The target was the chemotaxis protein CheY from the Bacteroidota/Chlorobiota group.

Target sequence: MKKKILIIDDDSDIIEALKLFLEAKGYEVKGETKPSKAIELFNSFKPDLAILDVMMDEPDEGFFIAQKIKKINPSCPLIIYSSISKALGYDFAKSEVIVAEDFVDKPADPNVLLDLLNKYLGGSNYD

Starting minibinder sequence: GPPKEYRVEADLKLKSGKYETIREVIKEKKELKHKISFLYFSKARFIKVVNGKDLKDFVKDKPGVEIIEQ

Predicted starting complex, target first:
Amino acid sequence: MKKKILIIDDDSDIIEALKLFLEAKGYEVKGETKPSKAIELFNSFKPDLAILDVMMDEPDEGFFIAQKIKKINPSCPLIIYSSISKALGYDFAKSEVIVAEDFVDKPADPNVLLDLLNKYLGGSNYD
Amino acid sequence: GPPKEYRVEADLKLKSGKYETIREVIKEKKELKHKISFLYFSKARFIKVVNGKDLKDFVKDKPGVEIIEQ
């Protein structure tokens, strides 16, 4: 059974690259570039995990999406994949992000994201 | 006139359980808004924005974010 991954990021190149990589690893992937459509897609696609960028045109928008996802499905793991640490000059990967399970700084080797998917969906580091 | 400078200070909780004080000078309003948003949603303590009068509407719904004009 393929696990379903939702990617929310306003950069379509990021979505396309991650989609191709993760599909080659056996995941079913959908992406959305528009924050206003993210919850509709979440509800219709019913992903097993979401990857979310918080560097959007409206600064709070990504965090509101994360809160809504957790309200709809508290069991859906969220990974923030964002350049916000570099843009703000602080390593926020060390911080406790209340609305997400993990935080990865852009750019990252796609295998960093794959390892996290295995952690939250596969349950082991043996891959 | 010279470019406006903002200063932001907050205590951010680390995964280790410790708090770390961040203090940064920010020149762009968009960058400042993103930093305030991240700090607020990460439940950082004592979030202070110096020279941030023009951010009052942005922080109106964020209790605990203090605007300082000194």

All structures and binding effects described here were computed, and none was measured.

## Round 1: F38G+K62R

Binder Phe38, on the first helix, lay against target Phe63, Ile84, Phe92 and Val97, while binder Lys62, in a loop, paired with target Asp60. With F38G+K62R, predicted binding was far weaker, and the starting design remained the parent. No reliable complex could be modelled. Losing an aromatic ring from a hydrophobic cluster probably mattered more than exchanging two positive residues, although the edits were not separated.

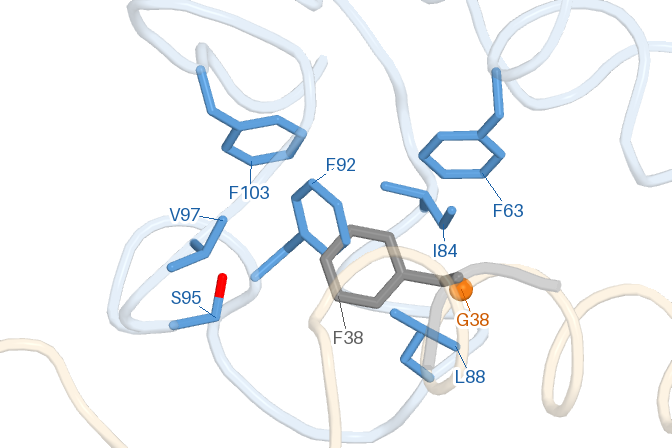
F38G beside target Phe63, Ile84, Phe92 and Val97, with the old side chain gray, the new one orange and target residues blue. In every panel, a dashed line is a polar contact in that particular model; a bond that most other predictions lack is treated as absent in the text.

## Round 2: S16N+E31A

Binder loop residue Ser16 had no lasting contact, and Glu31 on the first helix only grazed target Ala87 and Leu88. S16N+E31A left predicted binding about the same and was not kept. Asn16 also lacked a steady partner and Ala31 just reached target Leu88, suggesting that neither original side chain contributed much.

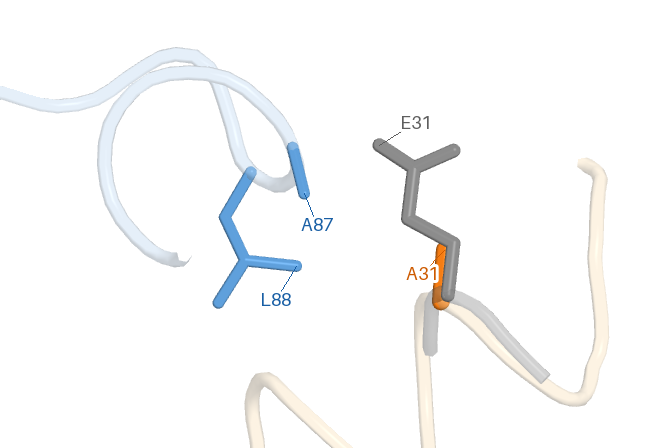
E31A near target Ala87 and Leu88.

## Round 3: K35L

Lys35, on the binder's first helix, rested on target Leu88 and hydrogen-bonded to its backbone. K35L was expected to enhance affinity, and this design became the parent. Leu35 gave up the hydrogen bond but touched target Phe92 as well as Leu88. A nonpolar side chain apparently suited these hydrophobic neighbours better than a charged one.

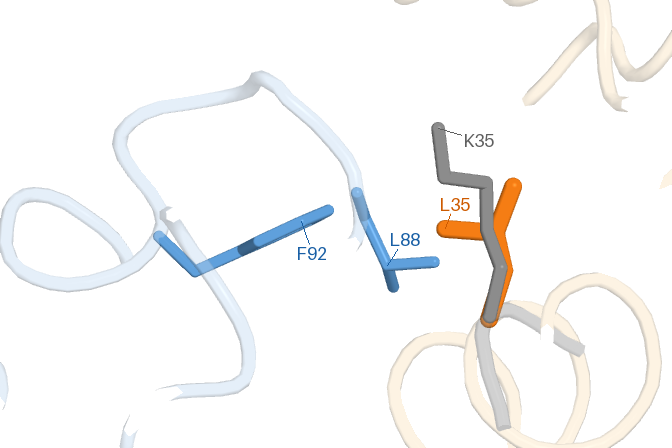
K35L with target Leu88 and Phe92.

## Round 4: F41N+S42P

Near the end of the binder's first helix, Phe41 contacted target Asp60, Phe63, Phe64 and Gln67, and Ser42 skimmed target Glu96, Val97 and Ile98. F41N+S42P was far inferior by the score and was discarded. The binder could no longer be placed with confidence. Both the lost ring and proline's tendency to disrupt helices could have contributed.

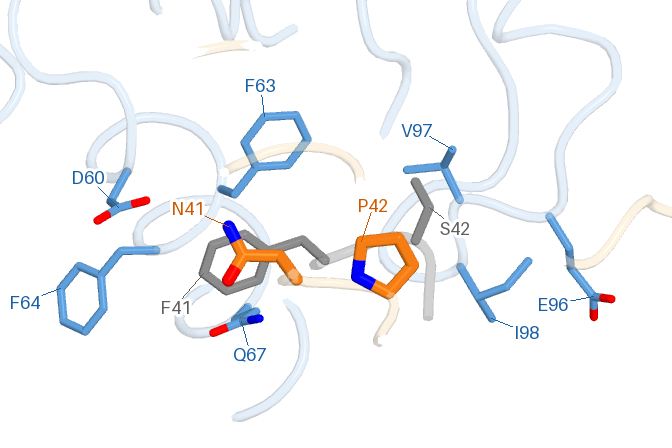
F41N+S42P among target Phe63, Phe64, Gln67, Glu96 and Ile98.

## Round 5: H34Y+G52P

His34, on the binder's first helix, touched target Met55 and Pro59 and hydrogen-bonded to the Met56 backbone; binder loop residue Gly52 had no regular partner. Predicted binding was weaker with H34Y+G52P, so the parent stood. Tyr34 kept those contacts, but binder Ser37 lost its packing against target Pro59, and binder Phe38 against target Ile84. The larger ring may have shifted the helix, or proline may have strained the loop.

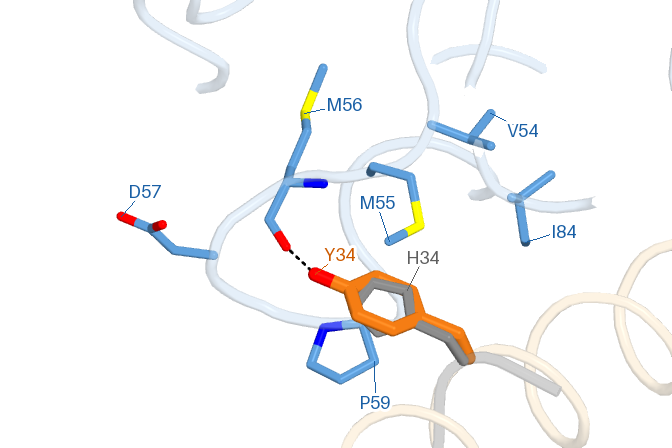
H34Y beside target Met55, Met56, Pro59 and Ile84.

## Round 6: K33L

Binder Lys33 leaned from the first helix onto target Pro59. K33L was expected to leave affinity essentially unchanged and was not adopted. Leu33 met the same proline, which suggested that the hydrocarbon portion of lysine already supplied what this contact needed.

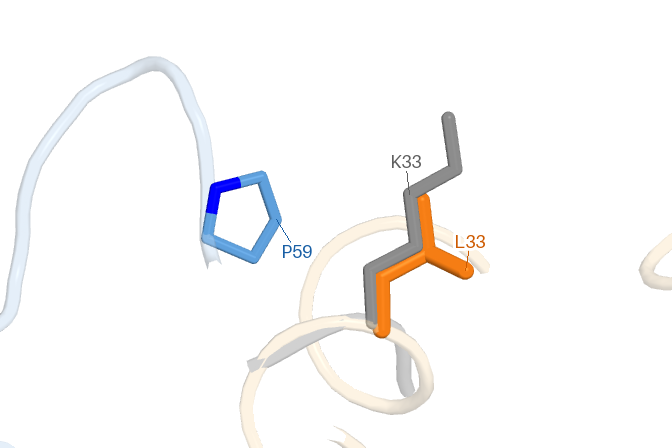
K33L next to target Pro59.

## Round 7: F41N

F41N, now alone, replaced the binder ring lying across target Asp60, Phe63, Phe64 and Gln67. The variant was inferior to the parent by the score and was dropped. Asn41 still touched target Phe63 and formed a hydrogen bond to Gln67, which apparently did not repay the lost aromatic surface. The milder penalty than in round 4 implied that S42P had added damage there.

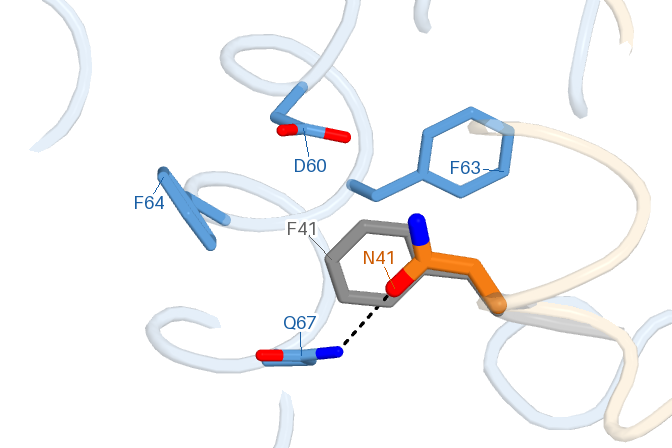
F41N with target Asp60, Phe63, Phe64 and Gln67.

## Round 8: I22V

Ile22, on the binder's second strand, sat against target Tyr90. After I22V, predicted binding was comparable, and the parent was retained. Valine still reached the tyrosine, so the extra methyl group of isoleucine seemed dispensable.

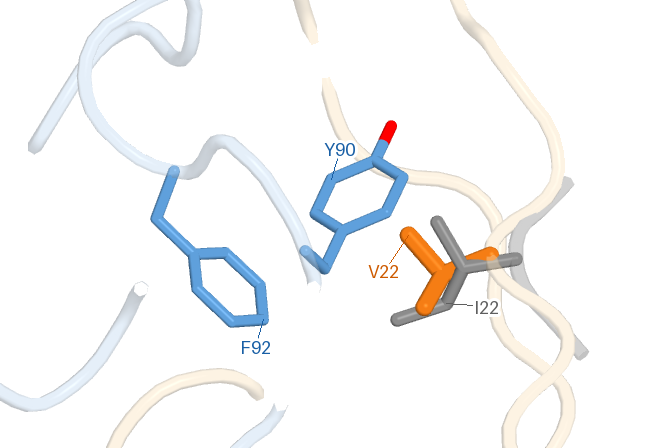
I22V near target Tyr90 and Phe92.

## Round 9: F41S

F41S put serine where binder Phe41 had covered Asp60, Phe63, Phe64 and Gln67 on a target helix. The edit was expected to reduce affinity greatly and was rejected. No dependable binding arrangement emerged. Being shorter than asparagine, serine presumably could not preserve even the partial contact seen in round 7.

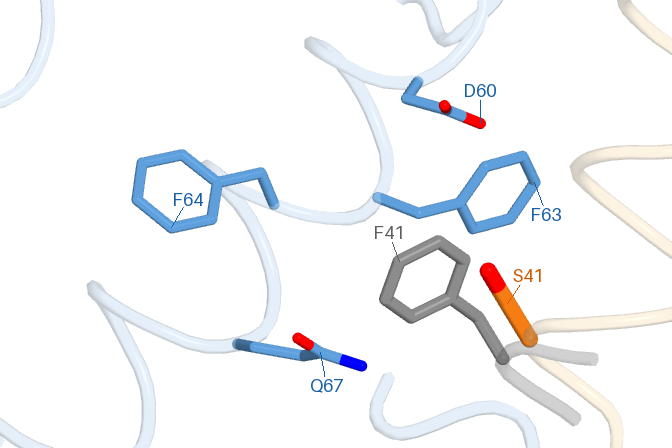
F41S facing target Asp60, Phe63, Phe64 and Gln67.

## Round 10: E24K+E31L

Glu24, on the binder's second strand, made only glancing contact with target Leu88 and Tyr90, while binder Glu31 in this parent lay on target Leu88. Predicted binding was stronger with E24K+E31L, and both edits were carried forward. Lys24 hydrogen-bonded to the backbone of target Leu88 and Gly89, and Leu31 covered target Ala87 and Leu88. The gain could have come from the new hydrogen bonds, the added nonpolar contact or the removal of negative charges beside a hydrophobic patch.

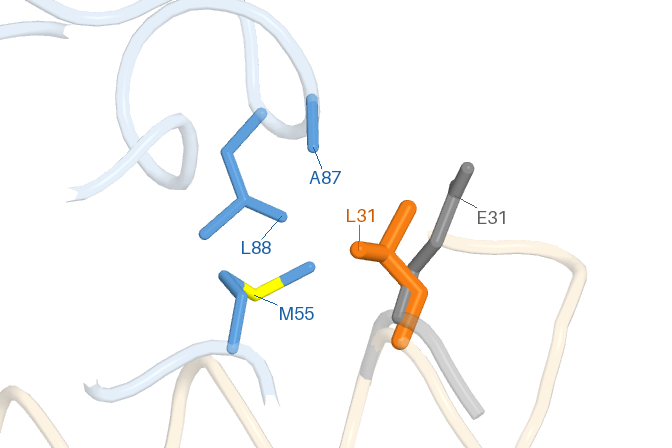
E31L beside target Met55, Ala87 and Leu88.

## Round 11: K30R+K33F

On the binder's first helix, Lys30 formed a salt bridge with target Asp57, and Lys33 touched target Pro59. K30R+K33F was level with the parent by the score and was not kept. Arg30 lost the salt bridge and merely brushed target Met55, Phe33 stayed on target Pro59, and binder Leu31 lost its packing against target Ala87 and Leu88. The contacts did not explain why these losses cost so little.

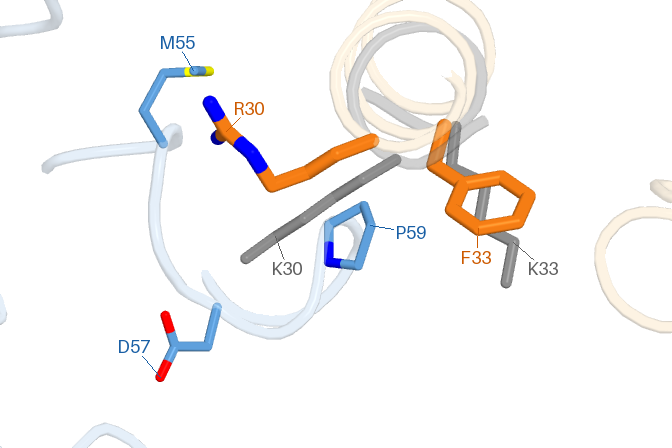
K30R+K33F with target Met55, Asp57 and Pro59.

## Round 12: K13Y+F41L

Lys13, on the binder's first strand, held target Glu96 through packing, a salt bridge and a hydrogen bond between backbones; binder Phe41 spanned target Asp60, Phe63, Phe64 and Gln67. K13Y+F41L made predicted binding much weaker and was discarded. Tyr13 kept everything but the salt bridge. Leu41 retained target Phe63, reached Val99 and made a backbone hydrogen bond with Ile98, but left its other former partners. Either the missing charge pair or the reduced coverage of the target helix could have been responsible.

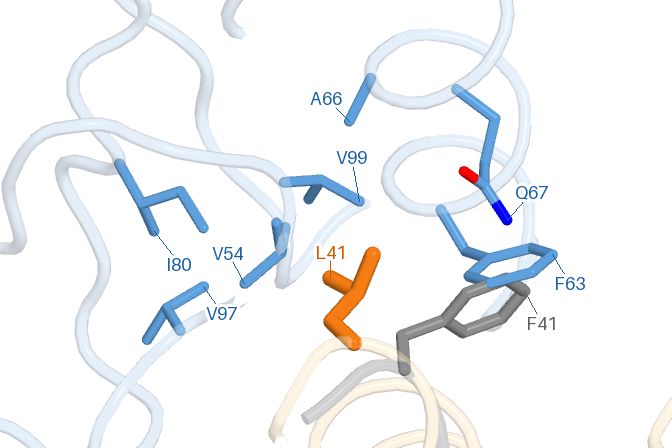
F41L among target Phe63, Gln67, Val97 and Val99.

## Round 13: H34V+L35W

In this parent, binder His34 hydrogen-bonded to the backbone of target Val54 and Met56 and touched Met55 and Pro59, while binder Leu35 rested on target Leu88. A large reduction in affinity was expected for H34V+L35W, and the parent stayed. Val34 contacted target Met55 and Ile84 without the hydrogen bonds. Trp35 spread over target Leu88, Tyr90 and Phe92, and binder Glu20 lost its hold on that tyrosine. Lost polar anchoring and crowding by tryptophan were both plausible causes.

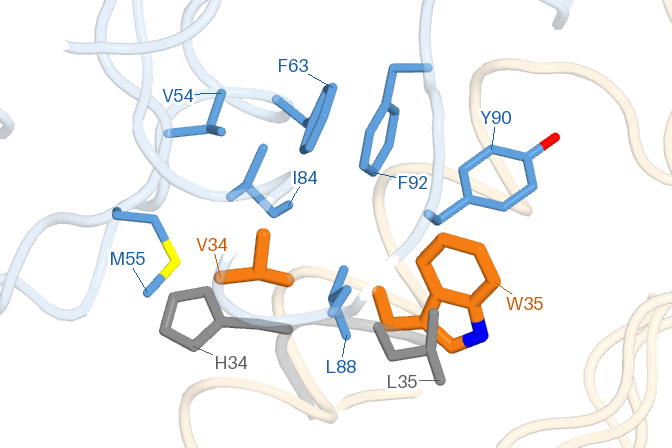
H34V+L35W with target Met55, Ile84, Leu88, Tyr90 and Phe92.

## Round 14: K24M+F38Y

Binder Lys24 bonded to the backbone of target Leu88 and Gly89, and binder Phe38 nestled among target Phe63, Ile84, Phe92, Val97 and Phe103. K24M+F38Y was superior by the score and became the parent. Met24 exchanged the hydrogen bonds for packing against target Leu88 and Tyr90. Tyr38 kept the ring's partners except Val97 and added hydrogen bonds to target Ser95 and the Phe92 backbone. A hydroxyl in a hydrophobic pocket generally needs such partners, so it may have helped, but neither edit was tested alone.

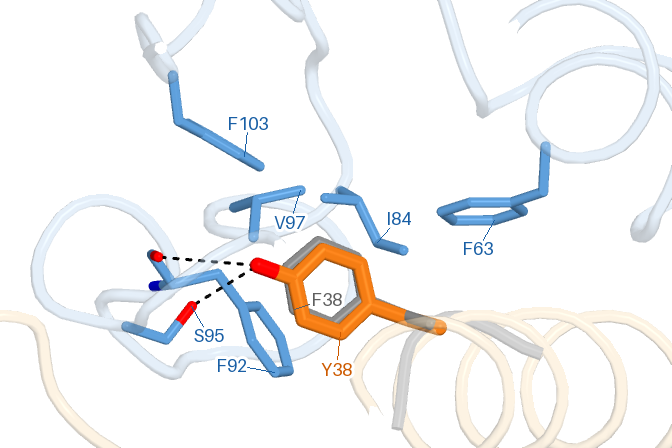
F38Y amid target Phe63, Ile84, Phe92, Ser95 and Phe103.

## Round 15: L12I+K13I

On the binder's first strand, Leu12 touched target Phe92 and Ser95, and Lys13 paired with target Glu96 through both backbone and charge. Predicted binding was weaker after L12I+K13I, which was not retained. Ile12 contacted target Tyr90 instead, while Ile13 preserved the backbone bond and packing but not the salt bridge. As in round 12, loss of that charge pair accompanied a decline, although the altered fit at binder position 12 could equally have mattered.

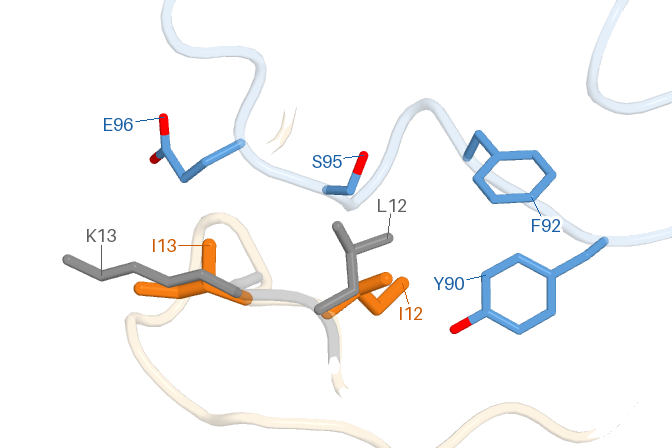
L12I+K13I beside target Tyr90, Phe92, Ser95 and Glu96.

## Round 16: M24I+K43R

Binder Met24 lay over target Leu88 and Tyr90, and binder loop residue Lys43 touched target Ile98. M24I+K43R was expected to reduce affinity and was set aside. Arg43 kept its contact, whereas Ile24 scarcely reached target Leu88, Tyr90 and Phe92, and binder Ile26 now met target Leu88. The shorter reach of isoleucine was the likelier cause, though an effect of arginine could not be excluded.

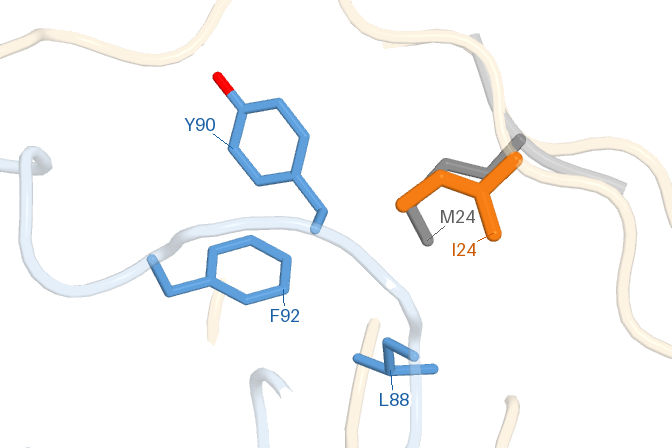
M24I near target Leu88, Tyr90 and Phe92.

## Round 17: L12F+Y38Q

Binder Leu12 contacted target Phe92 and Ser95, while binder Tyr38 hydrogen-bonded to both and sat among target Phe63, Ile84, Phe92 and Phe103. By the score, L12F+Y38Q was far inferior, and it was rejected. Phe12 added target Tyr90 to its partners, but Gln38 retained only packing with target Ile84 and Phe92. New contacts elsewhere, including a salt bridge from binder Lys43 to target Glu96, apparently could not offset a poorly filled pocket, though L12F may have shared responsibility.

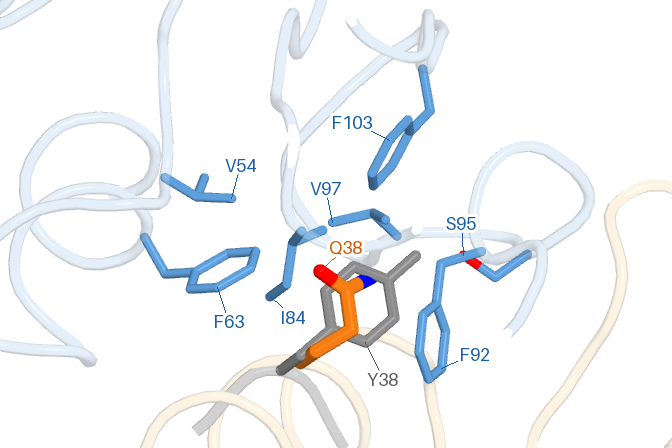
Y38Q among target Phe63, Ile84, Phe92, Ser95 and Phe103.

## The final design and what the predictions favored

The best design was that of round 14. It differed from the start by E24M+E31L+K35L+F38Y, its predicted binding was far stronger, and its interface was modelled with confidence.

Final sequence: GPPKEYRVEADLKLKSGKYETIRMVIKEKKLLKHLISYLYFSKARFIKVVNGKDLKDFVKDKPGVEIIEQ

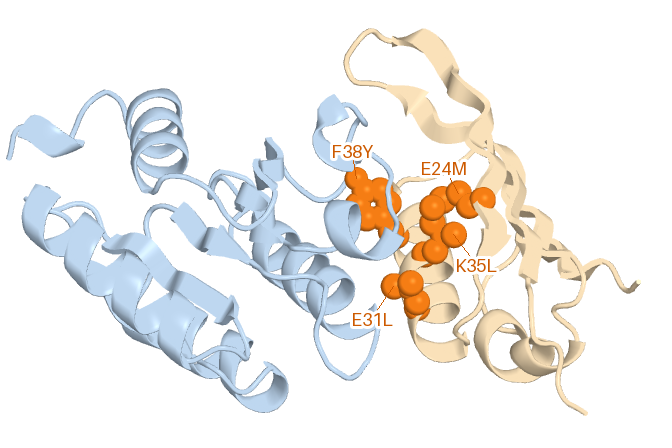
The whole final complex, with the target pale blue, the binder pale orange and side chains that differ from the start as orange spheres.

The predictions favored two aromatic anchors on the binder's first helix. Position 38 filled the pocket of target Phe63, Ile84, Phe92 and Phe103, where tyrosine also found hydrogen-bond partners, and Phe41 covered the target helix around Phe63 and Phe64. Beside these anchors, the target surface from Ala87 to Phe92 suited nonpolar side chains. Binder Leu35 had the most direct support, while Leu31 and the long Met24 each arrived in a paired edit.

The best design also preserved polar contacts, with binder His34 bonded to the target Met56 backbone and binder Lys13 paired with target Glu96, although their value was inferred only from paired edits. Binder position 22 tolerated valine, and position 33 tolerated leucine or phenylalanine, without predicted gain. The predictions disfavored small polar residues at binder position 41 and, alongside Asn41, proline at 42. They also disfavored combinations that removed the ring at 38 or 41, replaced His34 or Lys13, shortened Met24 or put tryptophan at 35.